# Refining an antibody against the regulator Idr1

An arginine at the end of a helix, with a glutamate just before it, marks the site studied here on Idr1, a SirR/DtxR family transcription regulator. The binder is an antibody Fv. All structures and changes in binding described below come from computation, not measurement.

Target sequence: MSGGDLSETAGRYLSAILLVSAREDRPAKTGEVADRLDVDPATVTERVNDFAERGLVDYERYEGATLTGDGETVTRELMWKRCLVENFTSDDLDLDGVDSDAIGGVLSDDAARALKRHIDHPCTGRCSAPDADFAECCSDYQVSR

Starting antibody: VH: QVQLVQSGGGVVQPGRSLKLSCLASGYDISDYFMNWVKQRPGRGLEWIGRIFPGIDLKHYNQDFKDRFTISRDKSKNTLYLQMNSLRPEDTAVYYCARLLRNAFADWGQGTLVTVSS VL: DIQMTQSPSTLSASVGDRVTITCKASENVGKYLSWYQQKPGKAPKLLIYGASKLETGVPSRFSGSGSGTDFTLTISSLQPDDFATYYCGQNKSIPYTFGQGTKVEVK

Backbone model:
């Protein structure tokens, strides 16, 4: 729940809000986010209120959650880092079941750039999902955790 | 109790450099946009730039991008502003501020920088 | 860049007066508008966020209204502690920008 813990899981919640709200063309409802992440709705509500306090999310109880401009900037950076980790562990290390959101969430920009230099990952910065072709950046966002 | 305690100011000659510090307590800077704001004597407020320290994500006002650099030390919970090639127009009070609820809710006490010969 | 224009630049008022300060944005900033109070030698203090929401610890005589491009800060009954300079600021888009300030001084 604290700042450090939030960084480790923030990408998971923020990307879910981005993807659901973009797909539905409306604010994401906390139940929809909870279903996507397989977590309690109460946990989503707690996280969404915390993100709103930090200025990353606009949340209205009757309307749902959307990312602010600042929130989208942070979220797309975290999604890029998650994609780097997922591609490296899957393609280079042949590993399954790695929590790429948690690992990506703690990567510094310097560490992410260093990792990028060692793998054949097409993106060099912020992830553009869902508005961009993920073939070059993030291969499978709708099934990842 | 949230506090932002600033240091590093002073009087310097034109062309010199100065590094300002902003020590945060009561929260972890890693999870918030932290900002620098300039205020010239008798003038309004001017945003310099921001950093999201946990992922080292930085953005700058174009007016400052060439000479000013924002950095942080997460282990010390400290934000920095490196100011290079200082000019008399850089004479100002410099504030660090935390963004909460899309507003500058927490401010440091300010650091005076004076650039004169 | 989004330009923020405050009116008036200076305002003379007496204790008990209703004070109104306006802020106009050059582009739609939605509700991402805040008001700050600053006294000489002190850091700015957040009064209103989200255009109309009162920051914790700020007296209820302060209120904010507006959305989009036109915003108003109102002090319903000016108190001695309220003589200060007031700024609006937008946090919709970087670069974040502020109005030029409104000095409220004793009449």
């Amino acid at each position: 729940m604290s700042g450090g813990d939030l960084s480790e899981t923030a990408g998971r919640y923020l990307s879910a809000i981005l993807l659901v709200s973009a797909r539905e063309d409306r604010p994401a409802k906390t139940g929809e986010v909870a279903d996507r992440l397989d977590v309690d709705p109460a946990t989503v509500t707690e996280r969404v209120n915390d993100f709103a306090e930090r200025g990353l999310v606009d949340y209205e109880r009757y309307e749902g959650a959307t990312l602010t401009g600042d929130g989208e900037t942070v979220t797309r950076e975290l999604m890029w880092k998650r994609c780097l980790v997922e591609n490296f562990t899957s393609d280079d290390l042949d590993l399954d079941g790695v929590d790429s959101d948690a690992i990506g969430g703690v990567l510094s920009d310097d560490a992410a750039r260093a990792l990028k230099r060692h793998i054949d990952h097409p993106c060099t910065g912020r992830c553009s999902a869902p508005d961009a072709d993920f073939a070059e950046c993030c291969s499978d966002y709708q099934v990842s955790r | 109790q949230v506090q932002l305690v600033q240091s590093g100011g002073g009087v310097v000659q034109p062309g010199r450099s100065l590094k300002l510090s902003c020590l945060a307590s009561g929260y972890d800077i890693s999870d918030y946009f932290m900002n620098w704001v300039k205020q010239r004597p008798g003038r309004g407020l001017e945003w310099i730039g921001r950093i999201f320290p946990g992922i080292d994500l930085k953005h700058y006002n174009q007016d400052f991008k060439d000479r000013f650099t924002i950095s942080r030390d997460k282990s010390k919970n400290t934000l920095y502003l490196q100011m290079n090639s200082l000019r008399p127009e850089d004479t100002a009070v410099y504030y660090c501020a935390r963004l909460l609820r899309n507003a500058f809710a927490d401010w440091g006490q300010g650091t005076l920088v004076t650039v004169s010969s | 860049d989004i330009q923020m224009t405050q009116s008036p630049s200076t305002l003379s008022a007496s204790v008990g007066d209703r004070v109104t300060i306006t802020c106009k944005a050059s582009e739609n900033v939605g509700k991402y508008l805040s008001w700050y109070q600053q006294k000489p030698g002190k850091a700015p203090k957040l009064l209103i966020y989200g255009a109309s929401k009162l920051e914790t610890g700020v007296p209820s005589r302060f209120s904010g209204s507006g959305s989009g491009t036109d915003f108003t800060l109102t002090i319903s009954s000016l108190q001695p502690d309220d003589f200060a300079t007031y700024y609006c600021g937008q946090n919709k888009s970087i670069p974040y920008t502020f109005g030029q300030g409104t000095k409220v001084e004793v009449k």

Residues are numbered sequentially along each chain, not by an antibody convention. Initially, heavy-chain D31 and R101 form salt bridges with target R54 and E53, while heavy-chain F33, F52 and L57 gather around target V74. Each candidate is compared with the parent sequence, the best design up to that point.

## 1. Heavy-chain R50S/I55T

Heavy-chain R50S/I55T likely makes a far poorer binder than the parent sequence. In the parent's CDR-H2, R50 forms a salt bridge with target D70, while I55 lies against target E77 and hydrogen-bonds to K81 through its backbone. The candidate has no reliable modelled complex, and either replacement could be responsible.

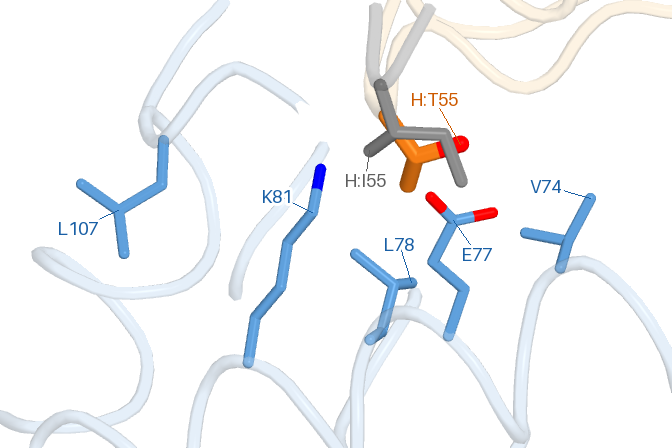
Heavy-chain I55T near target V74, E77 and K81, with the old side chain gray, the new one orange and target residues blue. Here and below, any dashes link polar atoms that lie close in one sampled model; the description keeps to bonds found in a majority of the models.

## 2. Heavy-chain G54V

The next replacement, heavy-chain G54V, gives a far looser predicted binder, with no dependable docking arrangement. This glycine makes no lasting target contact, so CDR-H2 may need its small size or its backbone freedom.

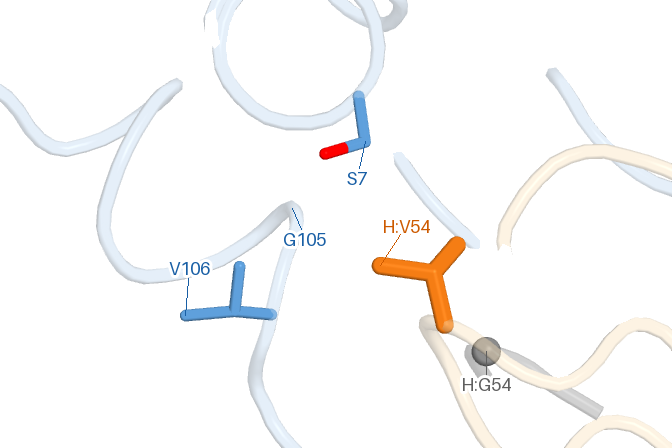
Heavy-chain G54V with target S7, G105 and V106.

## 3. Heavy-chain R50N/L100M

With heavy-chain R50N/L100M, the antibody is expected to bind more tightly. N50 only grazes target D70, giving up the salt bridge, and M100 in CDR-H3 rests against target E53 as leucine did. Heavy-chain F33 gains contact with target L56 and heavy-chain H59 with T73, while heavy-chain D31 loses target G3 and S7. Improved packing may outweigh these losses, though neither replacement can be credited alone. Both enter the parent sequence.

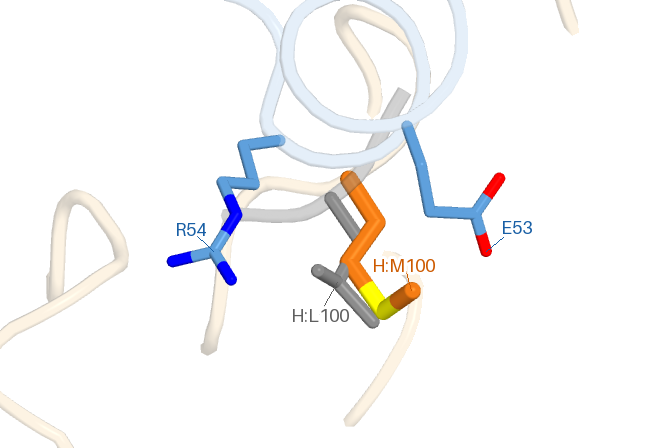
Heavy-chain L100M beside target E53 and R54.

## 4. Heavy-chain I55L and light-chain Y96W

Heavy-chain I55L with light-chain Y96W is likely a much poorer binder, and no convincing complex emerges. In the parent, I55 fits against target V74, E77 and L78, and Y96 hydrogen-bonds to target D70. Leucine branches differently and tryptophan puts a larger ring in place of the phenol, so either could spoil the fit.

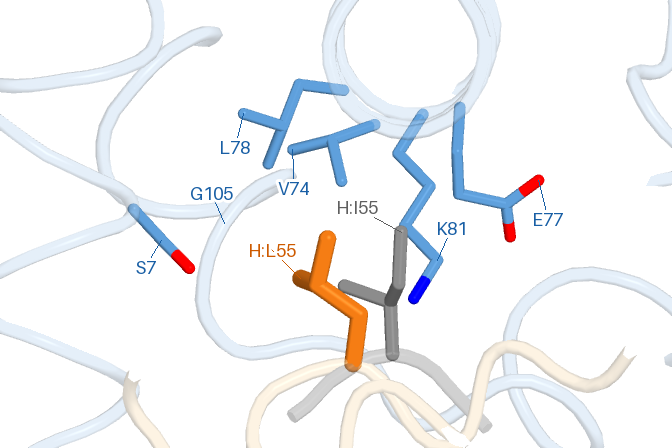
Heavy-chain I55L among target V74, E77, L78 and K81.

## 5. Heavy-chain D31L

Evaluating heavy-chain D31L yields a tighter predicted binder. This CDR-H1 residue loses its salt bridge to target R54 but still lies against it, adding a backbone hydrogen bond to R54 and contact with target L6. The new interactions apparently more than repay the lost charge pair. L31 is carried forward.

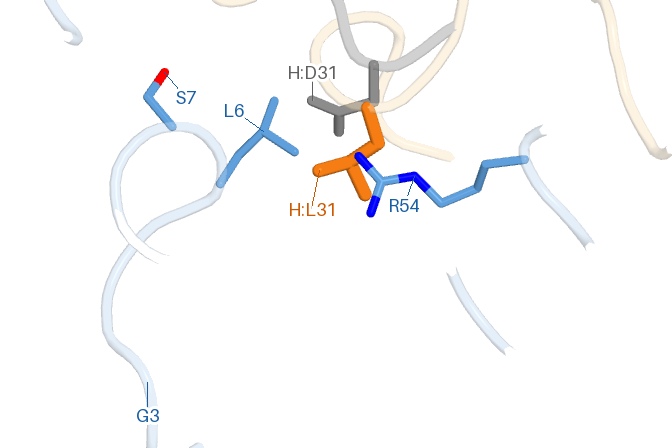
Heavy-chain D31L near target L6, S7 and R54.

## 6. Heavy-chain M100A

With heavy-chain M100A, binding is expected to tighten. Methionine presses against target E53, whereas alanine scarcely reaches it. Lost contact does not itself explain a gain, but a long nonpolar side chain may be a poor neighbor for a carboxylate. A100 joins the parent sequence.

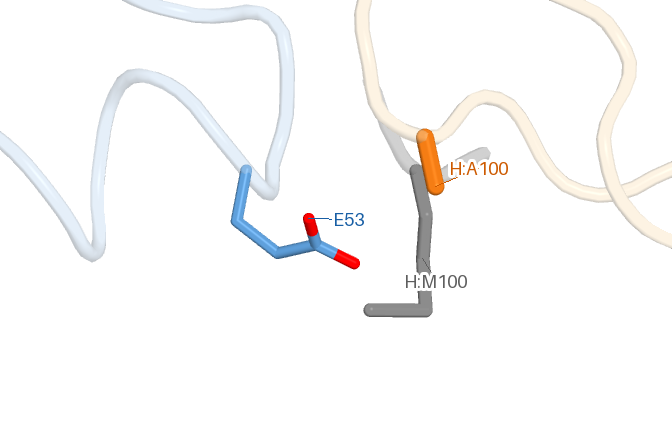
Heavy-chain M100A beside target E53.

## 7. Light-chain I94P

Light-chain I94P is likely on par with the parent sequence. Neither residue at this CDR-L3 position has a persistent target contact, and the loop appears to accommodate proline. The parent keeps I94.

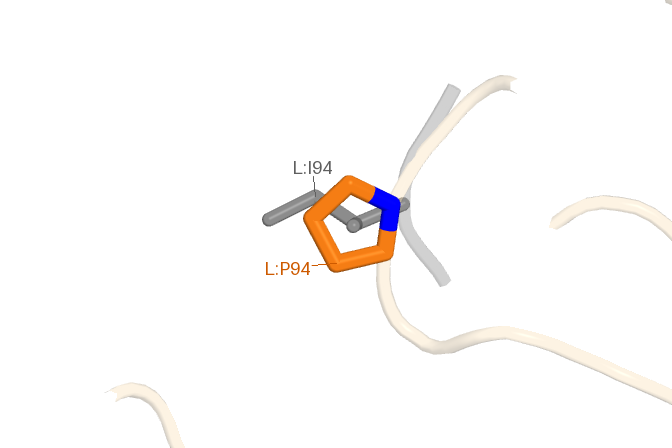
Light-chain I94P, with no target residue close enough to draw.

## 8. Heavy-chain R101W

Under evaluation here is heavy-chain R101W, predicted to bind about as tightly as the parent. Tryptophan gives up the salt bridge to target E53, keeps the backbone-to-backbone hydrogen bond, and lies against both A52 and E53. Heavy-chain Y32 gains a hydrogen bond to target E53, and heavy-chain N102 one to the target G55 backbone, perhaps compensating. R101 stays.

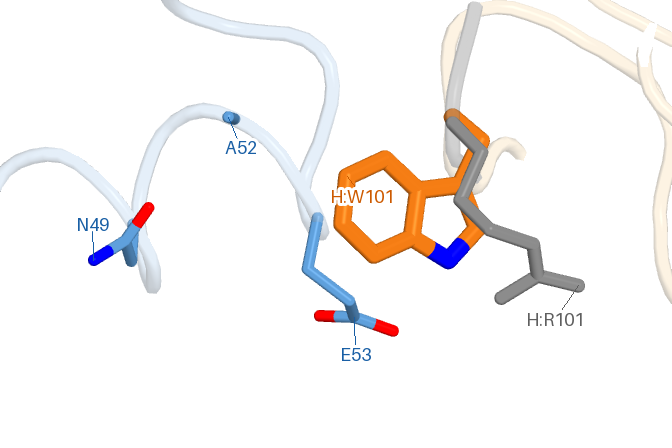
Heavy-chain R101W near target N49, A52 and E53.

## 9. Heavy-chain R101Q

With heavy-chain R101Q, the antibody is expected to bind just as tightly. Glutamine keeps only the backbone hydrogen bond to target E53. Heavy-chain Y32 again engages E53, while heavy-chain L31 loses target L6. Three quite different side chains perform alike, suggesting that the shared backbone bond matters more than charge. The parent is unchanged.

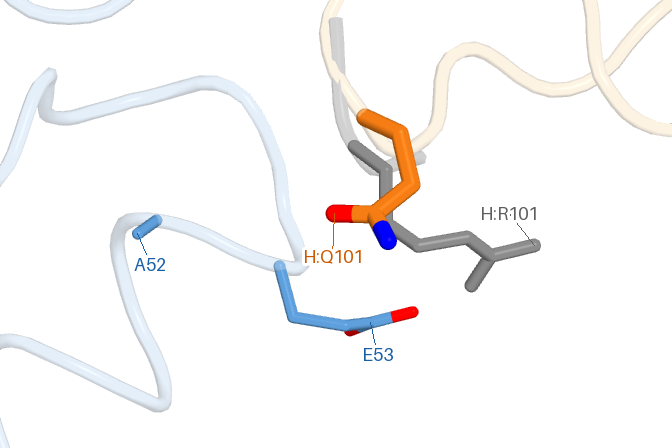
Heavy-chain R101Q beside target A52 and E53.

## 10. Heavy-chain Y32E/N102P

Heavy-chain Y32E/N102P likely binds far more poorly and has no trustworthy modelled pose. The parent's Y32 lies against target R54, and N102 brushes target G55 and T68. Glutamate removes the ring and adds negative charge near target E53, while proline restricts CDR-H3. Their effects cannot be separated.

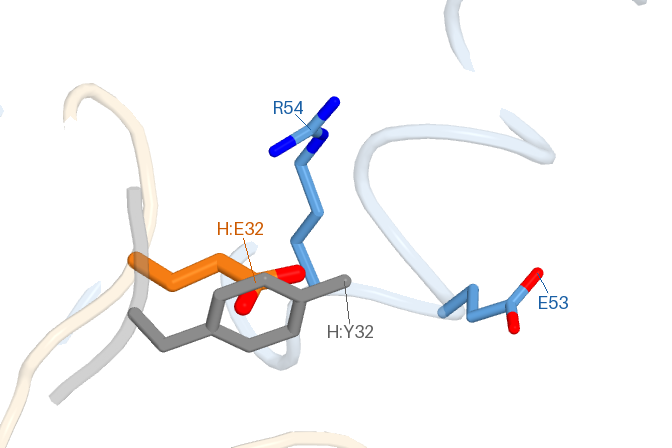
Heavy-chain Y32E near target E53 and R54.

## 11. Heavy-chain N102H

The candidate carrying heavy-chain N102H is a looser predicted binder. Histidine presses on target G55, which asparagine only brushes, and heavy-chain L31 loses contact with target L6. The ring may be too bulky here, nudging the antibody out of position.

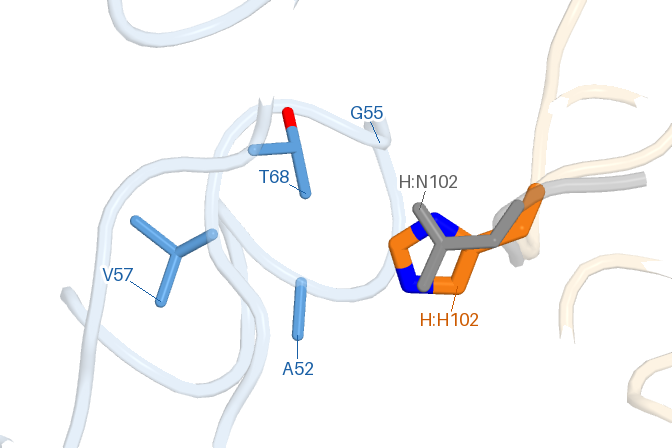
Heavy-chain N102H near target G55, V57 and T68.

## 12. Heavy-chain D56T/L57V

With heavy-chain D56T/L57V, the antibody is expected to bind much less tightly. Yet T56 turns a like-charge encounter with target D109 into a hydrogen bond, and V57 keeps target T73 and V74 while adding E77. Heavy-chain N50 and H59 also gain hydrogen bonds to target D70. Heavy-chain L31 and F52 lose target L6 and L56, respectively, which may matter, but the contacts do not readily explain so large a decline.

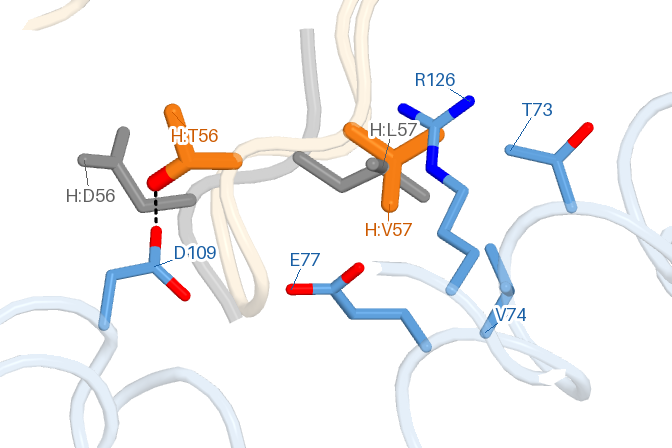
Heavy-chain D56T/L57V with target T73, V74, E77 and D109.

## 13. Heavy-chain I55P/R101Q

Heavy-chain I55P/R101Q is likely a far poorer binder, with no credible complex. The parent's I55 contacts target V74, E77 and L78, and its R101 contacts E53. Because R101Q alone is tolerated, suspicion falls on proline, which shortens the side chain's reach and constrains the CDR-H2 backbone.

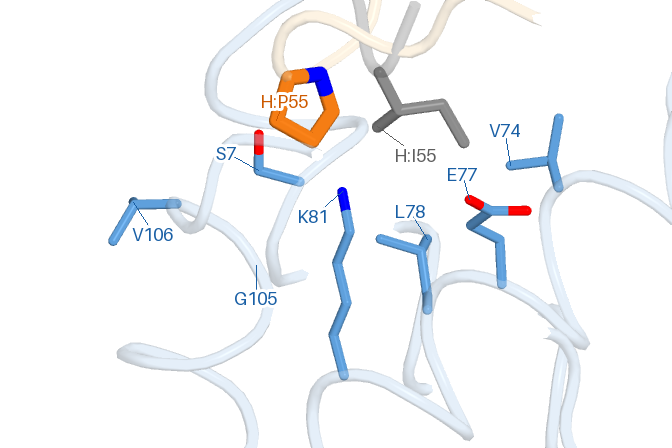
Heavy-chain I55P among target V74, E77, L78 and K81.

## 14. Heavy-chain L31G/N102S

Evaluating heavy-chain L31G/N102S gives a tighter predicted binder. G31 sheds leucine's packing but preserves the backbone hydrogen bond to target R54, and heavy-chain F52 now contacts target L6. S102, like asparagine, only skims target G55 and T68. Smaller side chains may let the loops settle better, although the individual contributions are unknown. Both replacements are carried forward.

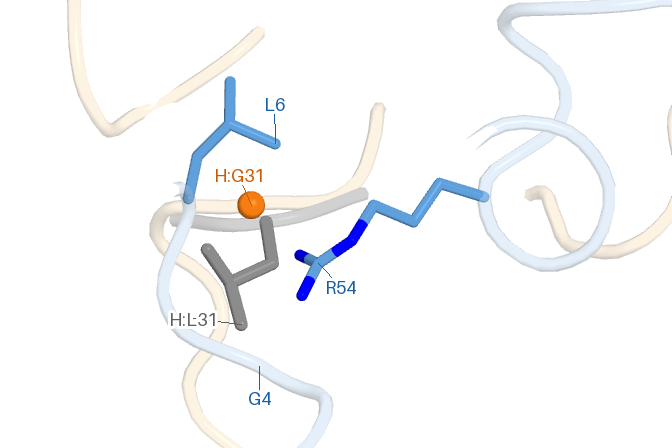
Heavy-chain L31G near target G4, L6 and R54.

## 15. Light-chain Y96N

With light-chain Y96N, binding is expected to remain about as tight. The shorter asparagine loses tyrosine's hydrogen bond to target D70 and finds no steady partner, suggesting that this bond contributes little. The parent keeps Y96.

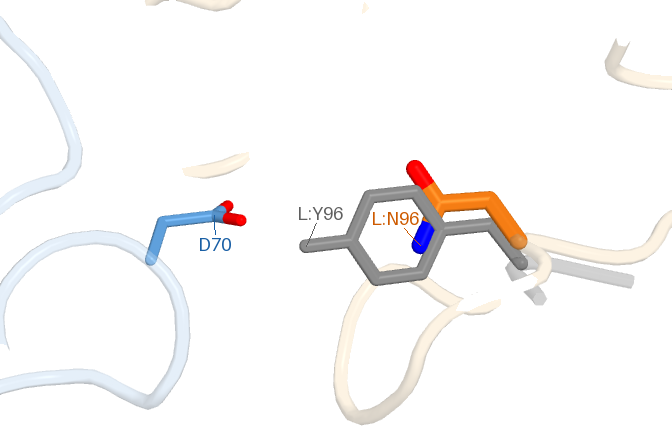
Light-chain Y96N with target D70.

## 16. Heavy-chain L57W/S102F

Heavy-chain L57W/S102F likely makes a much poorer binder, and its placement on the target is uncertain. In the parent, L57 fits against target T73 and V74, while S102 skims G55 and T68. Either large ring could crowd the interface. Crowding at position 102 would agree with the histidine result.

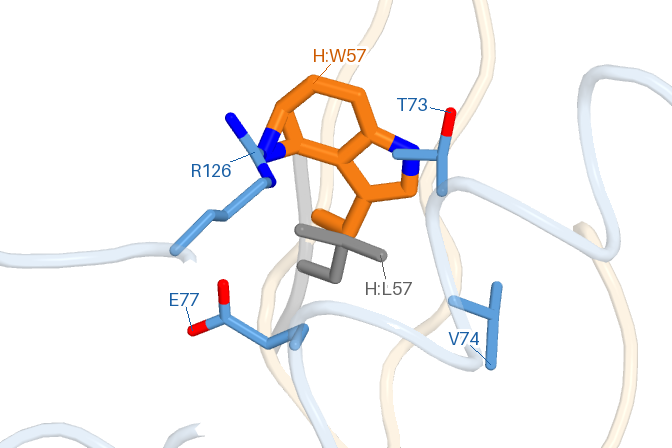
Heavy-chain L57W near target T73, V74 and E77.

## What the predictions favor

The best design is candidate 14, which differs from the start by heavy-chain D31G/R50N/L100A/N102S and is predicted to bind far better, in a confidently modelled complex.

Final antibody: VH: QVQLVQSGGGVVQPGRSLKLSCLASGYDISGYFMNWVKQRPGRGLEWIGNIFPGIDLKHYNQDFKDRFTISRDKSKNTLYLQMNSLRPEDTAVYYCARLARSAFADWGQGTLVTVSS VL: DIQMTQSPSTLSASVGDRVTITCKASENVGKYLSWYQQKPGKAPKLLIYGASKLETGVPSRFSGSGSGTDFTLTISSLQPDDFATYYCGQNKSIPYTFGQGTKVEVK

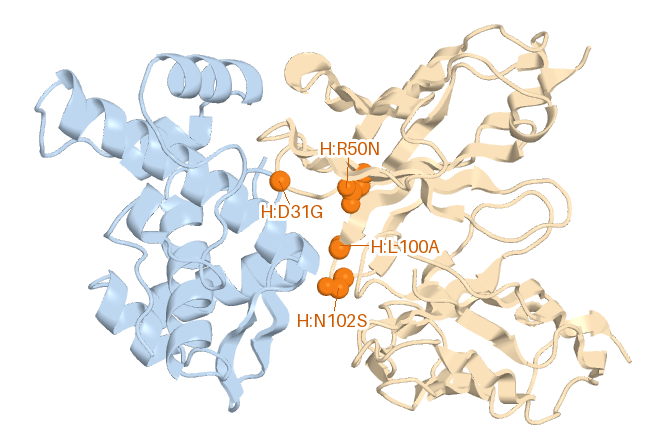
The final complex, with the target pale blue, the antibody pale orange and side chains that differ from the start as orange spheres.

The predictions favor a nonpolar cluster of heavy-chain F33, F52, I55 and L57 around target V74, extending to L6, L56 and T73. Heavy-chain Y32 lies against target R54, while light-chain K31 supplies a positive charge for target D58 and E60, and light-chain Y32 hydrogen-bonds to D58.

At target R54 and E53, the models favor backbone hydrogen bonds from heavy-chain positions 31 and 101, with a range of side chains tolerated. Compact residues suit heavy-chain positions 50, 100 and 102, and target D70 appears not to need a positive partner.

The clearest things to avoid are valine in place of heavy-chain G54 and a ring at heavy-chain 102. Heavy-chain Y32, I55, D56 and L57 are also best preserved, although the evidence against changing them comes only from paired replacements.